The target is a DUF1643 domain-containing protein from Gammaproteobacteria.

Target sequence: MNSGALISDCGFYRYWLTRPGRSLIAERGPVLFIMLNPSTADAELDDPTIRRCRGFAESWGCAGLTVANLYAYRATDPAALRLCADPVGPDNDAHLVRLLREHGEAVCAWGNSAAPDRVREFMQLAEDTDARLWCLGVTKSGAPRHPLYIKADQPLVKFGD

Starting minibinder sequence: HLSESEKKAKELAKVLEKIKNELLAAKAAVEAFAEKIGLVDKNGNPSEEVADNDDIPGSPISIYYMIVGEFDYGANTPEYLIQLL

This is the structural model for those sequences.
Amino acid sequence: MNSGALISDCGFYRYWLTRPGRSLIAERGPVLFIMLNPSTADAELDDPTIRRCRGFAESWGCAGLTVANLYAYRATDPAALRLCADPVGPDNDAHLVRLLREHGEAVCAWGNSAAPDRVREFMQLAEDTDARLWCLGVTKSGAPRHPLYIKADQPLVKFGD
Amino acid sequence: HLSESEKKAKELAKVLEKIKNELLAAKAAVEAFAEKIGLVDKNGNPSEEVADNDDIPGSPISIYYMIVGEFDYGANTPEYLIQLL
């Protein structure tokens, strides 16, 4: 697994991002995170969120990290999602289905800012692919916590049951 | 008797170990301060008064976890420390 990202030709969408693990021999395959929307990370450049996810993947013995999002629209401020005509992105669900099938499971970490309708759409994709969902805990409102805002040794728990 | 490149590699390893220890010490100091001021409990979880602000960018608890996480990542990822140097 190599570092990479799929960014749309227009540059407004990042559909997935990958990072290798540090170990040549890993106990588990790559872990898939589903977050809210991409920020500044690209094929070469990590941001604090990607660094935190890599840390979790390493601590779990994973071969690497794959990141996808409920919304593919690239924005540092999630408030921009409400102003965007198509924050999900035209190809995002196809990538989500493929990634869910390839990984068989995902860590949900999109926080409180996801629209309820979009969450229901994603949960349907996960059900359709028979993917098992996890999270790093839930917020007071029941949303899966963002990885930047939790302690480094937070255990995984089941999500969506 | 060590070659010149071996001496430089040993010197770099000493510097990286010192930086790692300084990052771990900084992490511990921030953790202790956050507990002292009631931002987190003894287990590192948000205190009840703060829990409503979880996952809010820029909140004190979100800044805390981001800072501690970066210290921890740096201490455990020597290739990242080299990029910062």

All structures and binding effects described here were inferred by computation, not observed in experiments.

The first trial made N53->D in a binder loop, where N53 had no lasting contact with the target. With this edit, the binder was predicted to grip the target worse than its parent, the starting design. The complex could not be modelled reliably, so the cause was unclear, and the edit was dropped.

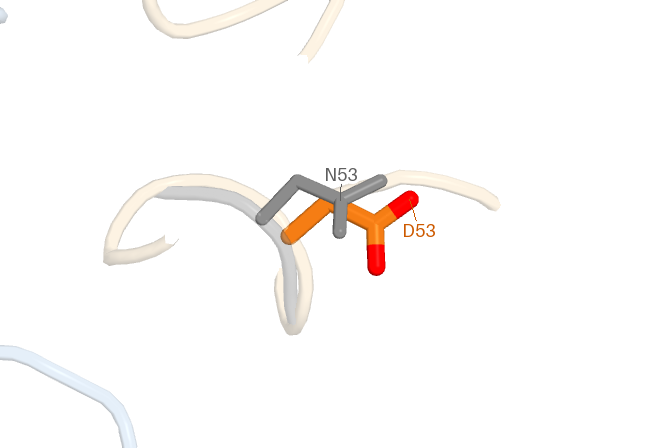
N53->D laid onto the parent's pose, with the old side chain gray and the new one orange; target residues, blue in close-ups, are too distant to appear here. Each close-up shows one of several predicted models, with close polar atoms joined by dashes; the description keeps to bonds found in a majority of the models.

I56->E put a charge on another loop residue with no steady target contact. Predicted engagement of the target waned, and the parent stayed. No dependable pose emerged to explain the loss.

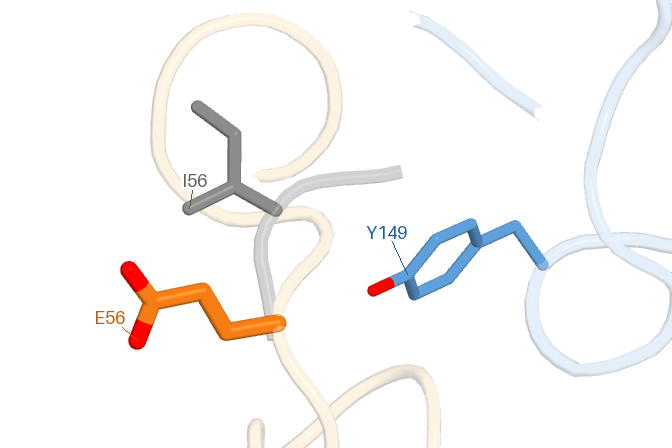
I56->E, with target Y149.

E70->N changed a residue in the binder's second helix that formed a salt bridge with target R51. The variant's interface was predicted to bind far worse, and it was discarded. Its pose was uncertain, but a neutral amide cannot form that ion pair, which probably contributed.

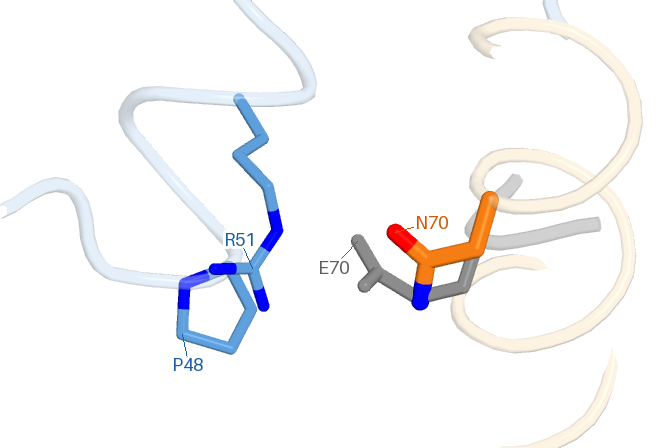
E70->N, with target P48 and R51.

D55->W replaced a loop residue that lay against target T139, R145 and Y149 and hydrogen-bonded to the backbone of H146. In the prediction, the variant seemed to bind much less strongly than the parent, which was retained. No trustworthy pose resulted. A bulky indole likely could not replace a small, acidic hydrogen-bond acceptor in this enclosed spot.

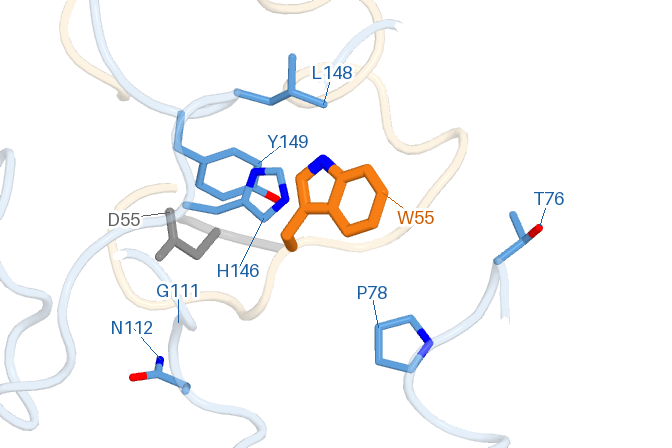
D55->W, with target residues including H146, L148 and Y149.

P57->E + S62->G altered two binder residues beside target Y149: P57 grazed it from the loop, and S62 rested on it from the second helix. The pair appeared to impair predicted binding and was not kept. The new contacts were uncertain. Lost packing or a more flexible backbone could have been responsible, but neither edit was tried alone.

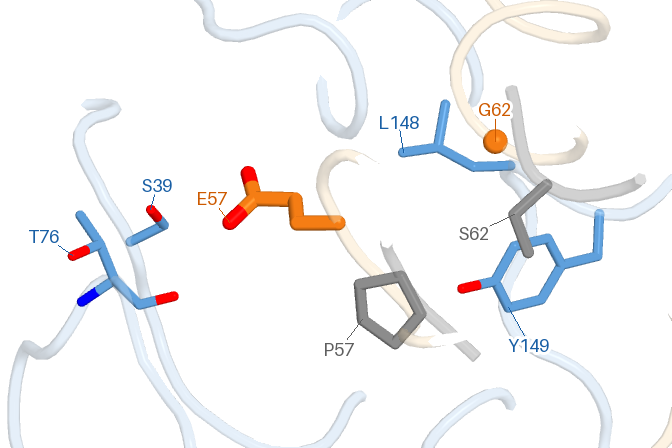
P57->E + S62->G, with target S39, T76, L148 and Y149.

N76->D changed a second-helix residue whose backbone hydrogen-bonded to target R22. With it, the binder was expected to grip worse, so the parent remained. There was no reliable pose, and the old backbone contact did not explain why the side chain mattered.

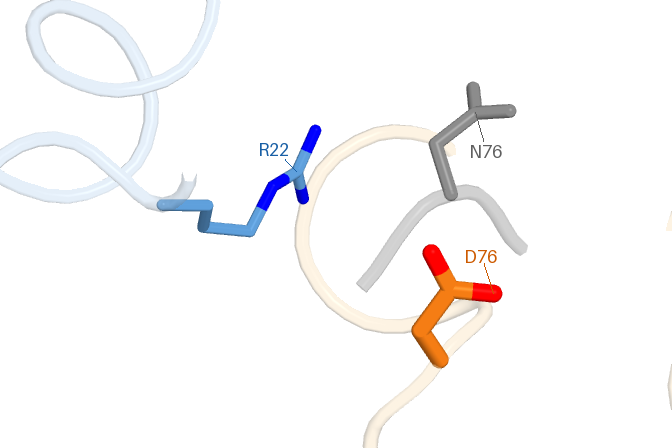
N76->D laid onto the parent's pose, with target R22.

Y80->I removed a ring in the second helix that leaned on target R51. Computed engagement of the target fell sharply, and the edit was rejected. The variant could not be placed with confidence. A short, branched side chain may have been a poor substitute for a flat ring against arginine.

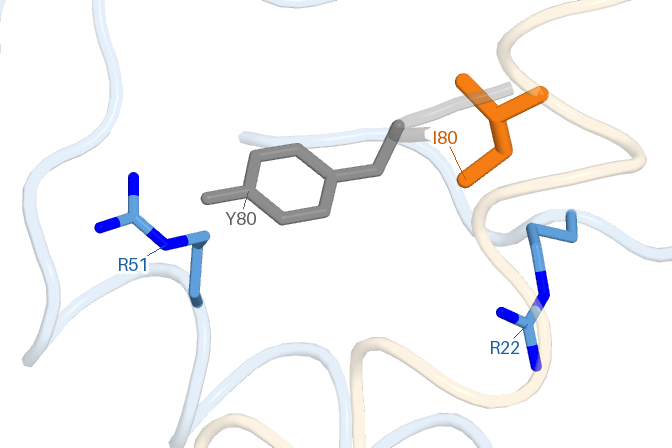
Y80->I laid onto the parent's pose, with target R22 and R51.

E70->D shortened the binder's salt-bridge partner for target R51 while keeping its charge. The modelled interface bound worse, and E70 stayed. No firm pose was found, but the loss was milder than with asparagine, suggesting that both charge and reach mattered.

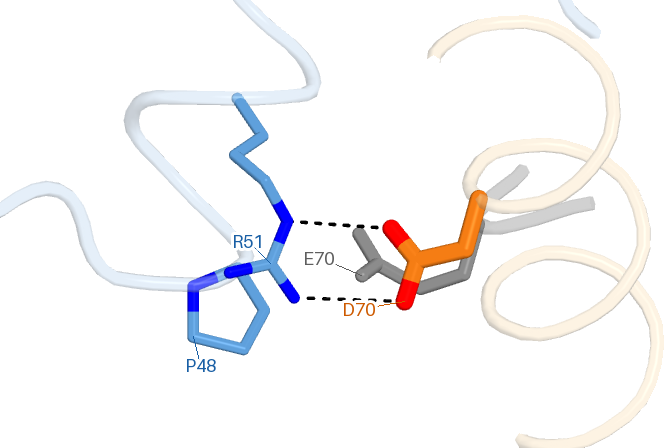
E70->D, with target P48 and R51.

Y73->K replaced another second-helix ring that sat against target R51. The variant was predicted to bind far less strongly than the parent and was set aside. Its contacts could not be established. It plausibly suffered from both losing the ring and bringing a positive charge near arginine.

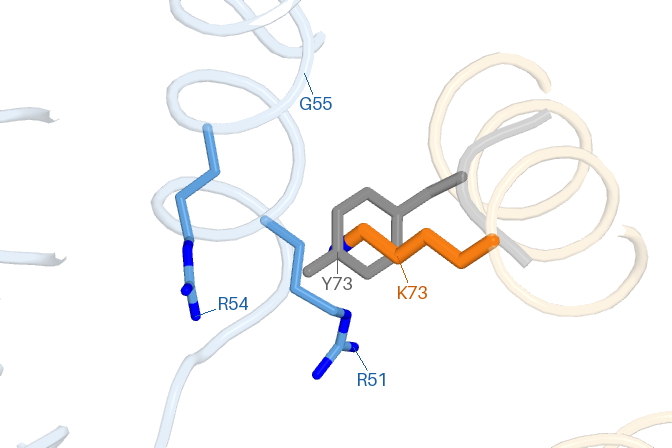
Y73->K, with target R51, R54 and G55.

G74->F added a large side chain at a second-helix position with no steady target contact. The edit appeared to improve computed binding, and this variant became the parent. F74 packed against target R51, while binder Y80 left that residue and binder T77 settled against target R22. The new ring probably gave R51 a broad surface to lie on, and replacing glycine may also have steadied the helix.

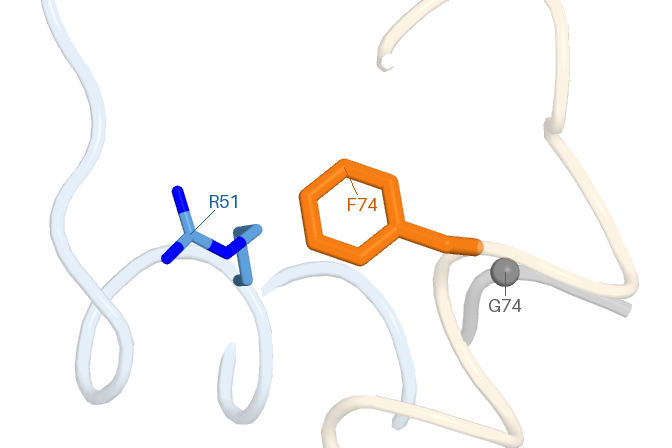
G74->F, with target R51.

I56->E was tried again on the F74 parent, where I56 still had no steady target contact. The binder was predicted to grip worse, and the variant was dropped. E56 found no partner. Binder D52 and D54 lost their packing on target K140 and T139, respectively, and binder D55 lost its hydrogen bond to the target H146 backbone. This suggested an indirect disturbance of the loop.

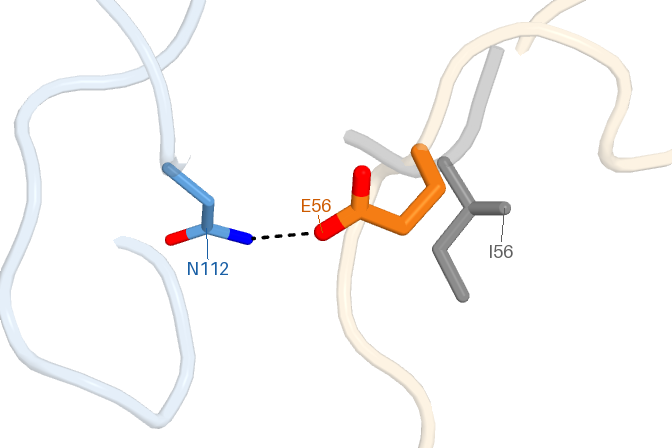
I56->E, with target N112.

G69->D changed a second-helix glycine that only brushed target R52. Predicted engagement weakened greatly, so G69 remained. No credible pose was obtained. Despite the nearby positive charge, there may have been no room for a side chain.

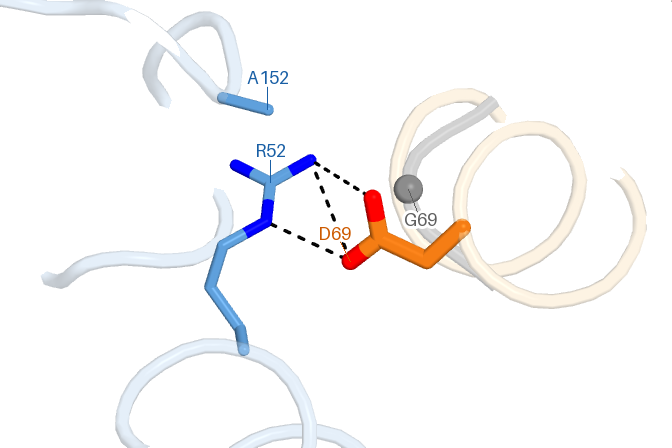
G69->D, with target R52 and A152.

D54->E lengthened a loop residue that touched target T139 and hydrogen-bonded to the backbone of K140. The interface was computed to bind worse, and the parent was kept. E54 packed against target R145 and formed a salt bridge with it, but binder D55 lost both its packing on R145 and its hydrogen bond to the target H146 backbone. The longer acid apparently gained its ion pair at its neighbour's expense.

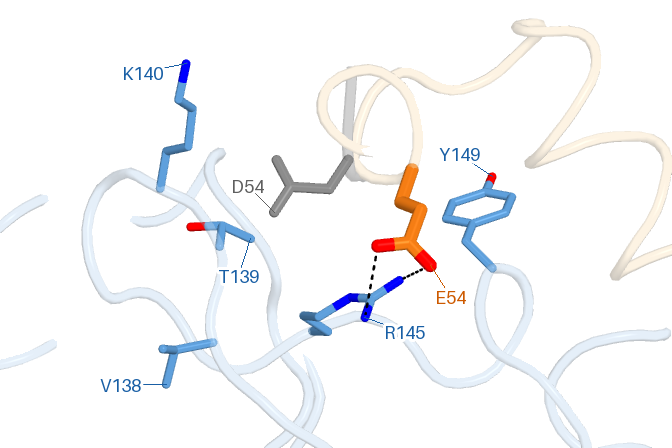
D54->E, with target residues including T139, K140 and R145.

G69->A added just a methyl group where the binder skimmed target R52. In the model, the variant seemed to bind much less strongly than the parent, and it was discarded. Its pose was unresolved. Large losses with both alanine and aspartate suggested that the helix needed glycine to approach the target closely.

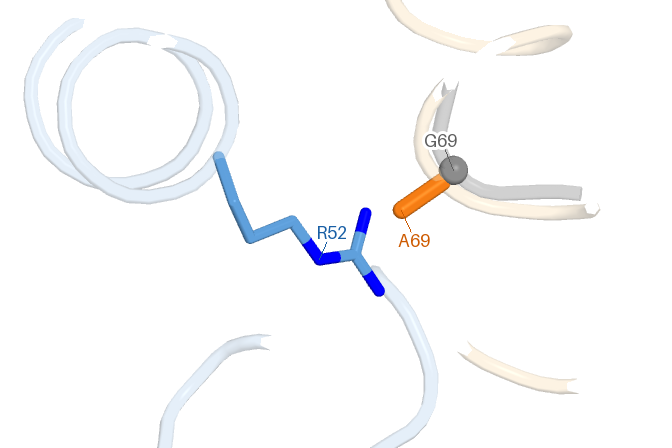
G69->A, with target R52.

I56->E + P78->A combined a loop edit with one in the second helix, both at residues without steady target contacts. The pair appeared to improve predicted binding, and both edits entered the parent. Neither new residue made a lasting contact. However, binder Y73 gained packing on target R22 and a hydrogen bond to target R54, and binder T77 traded its packing on R22 for a hydrogen bond. Since I56->E alone had hurt the same parent, P78->A likely made the difference, perhaps by letting the helix form more regularly without proline. It was never tried alone.

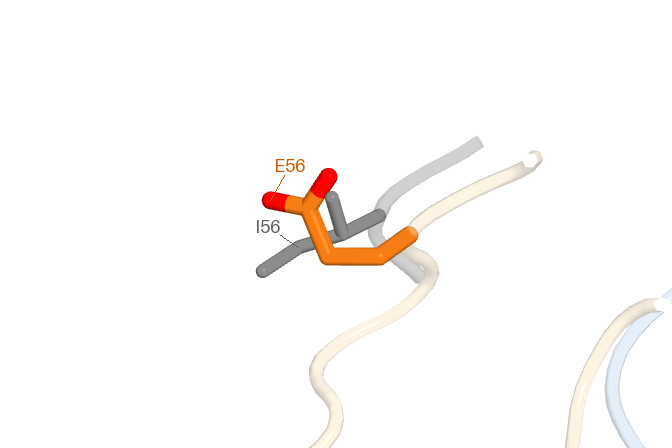
I56->E, with no target residue near enough to be drawn.

A51->E added an acid at a loop position with no steady target contact. With it, the binder was predicted to grip better, and the edit was carried forward. E51 made only glancing contact with target K140, while binder D52 gained a salt bridge to target R145. Extra negative charge at the edge of this basic patch probably helped without crowding it.

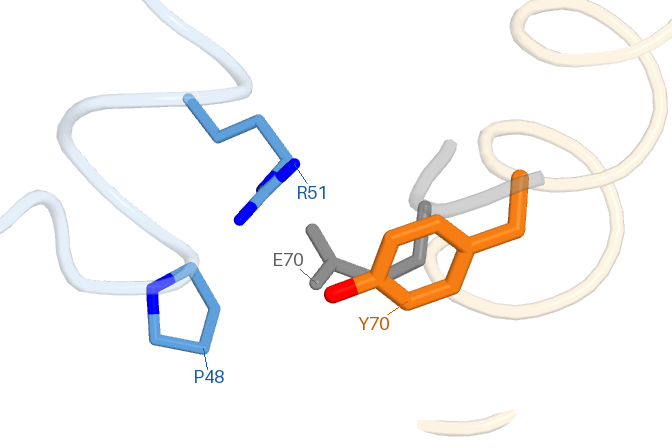
E70->Y, with target P48 and R51.

That A51->E trial came directly after a trial of E70->Y on the same parent, in which the replaced glutamate had packed against target P48 and paired with target R51. Predicted engagement dropped steeply with E70->Y, and it was not kept. No reliable pose emerged, but as with asparagine, losing the charge was the likely cause.

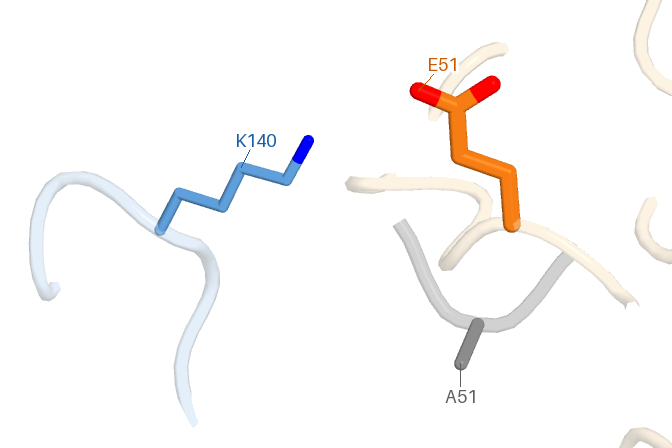
A51->E, with target K140.

N53->Y + Y80->K was made on the E51 parent. There, binder N53 hydrogen-bonded to target R145 and the backbone of Y149, and binder Y80 rested on target R22. The variant's interface was predicted to bind worse, and the parent stood. Y53 kept the backbone bond but only packed against R145, and K80 hydrogen-bonded to target S23. Binder D55 also lost its packing on target H146, and binder Y73 its hydrogen bond to target R54. Both ends of the interface changed, so neither edit could be singled out.

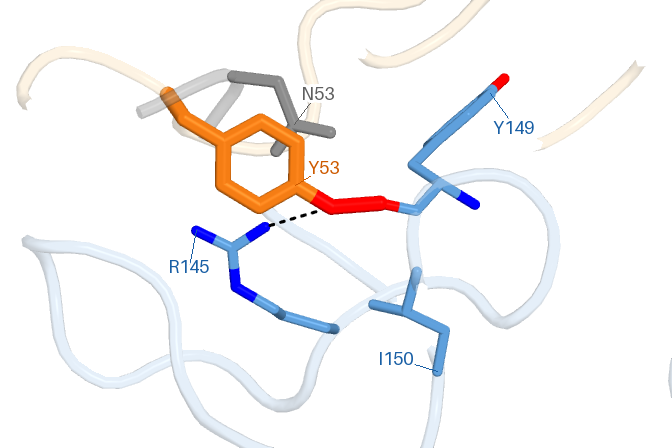
N53->Y, with target R145, Y149 and I150.

The best design carried A51->E + I56->E + G74->F + P78->A. It was predicted to bind far better than the starting design, with a confidently modelled interface.

Final sequence: HLSESEKKAKELAKVLEKIKNELLAAKAAVEAFAEKIGLVDKNGNPSEEVEDNDDEPGSPISIYYMIVGEFDYFANTAEYLIQLL

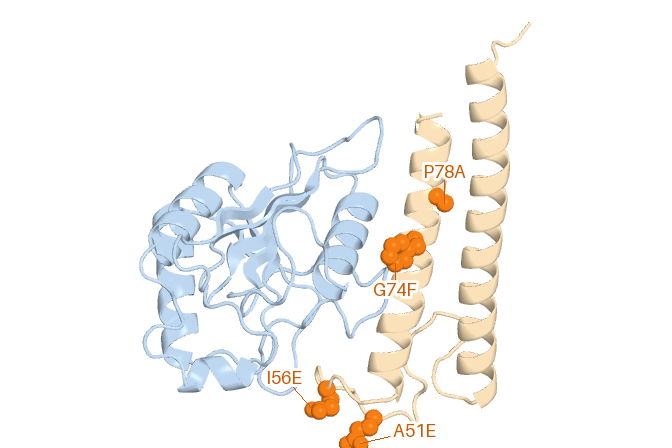
The final complex, with the target pale blue, the binder pale orange and the side chains that differ from the start as orange spheres.

The predictions favored a binder that met this basic target with well-placed acids and aromatic rings. In the binder loop, short acids suited positions 54 and 55, which hydrogen-bonded to the target backbone at K140 and H146. Binder D52, N53 and D55 engaged target R145, with E51 adding charge at the rim. Binder P57, S62, Y65 and M66 covered target L148 to K151. Along the second helix, the predictions favored glycine at 69, glutamate at 70 to reach target R51, and rings at 73, 74 and 80 against the arginine cluster of target R22, R51 and R54. Alanine was preferred to proline at 78, at least alongside E56.

The predictions argued against a side chain at binder position 69, a shorter or neutral residue at 70, extra length or bulk at 54 and 55, and giving up the rings at 73 or 80. Negative charge alone was not enough, since several added acids weakened predicted binding.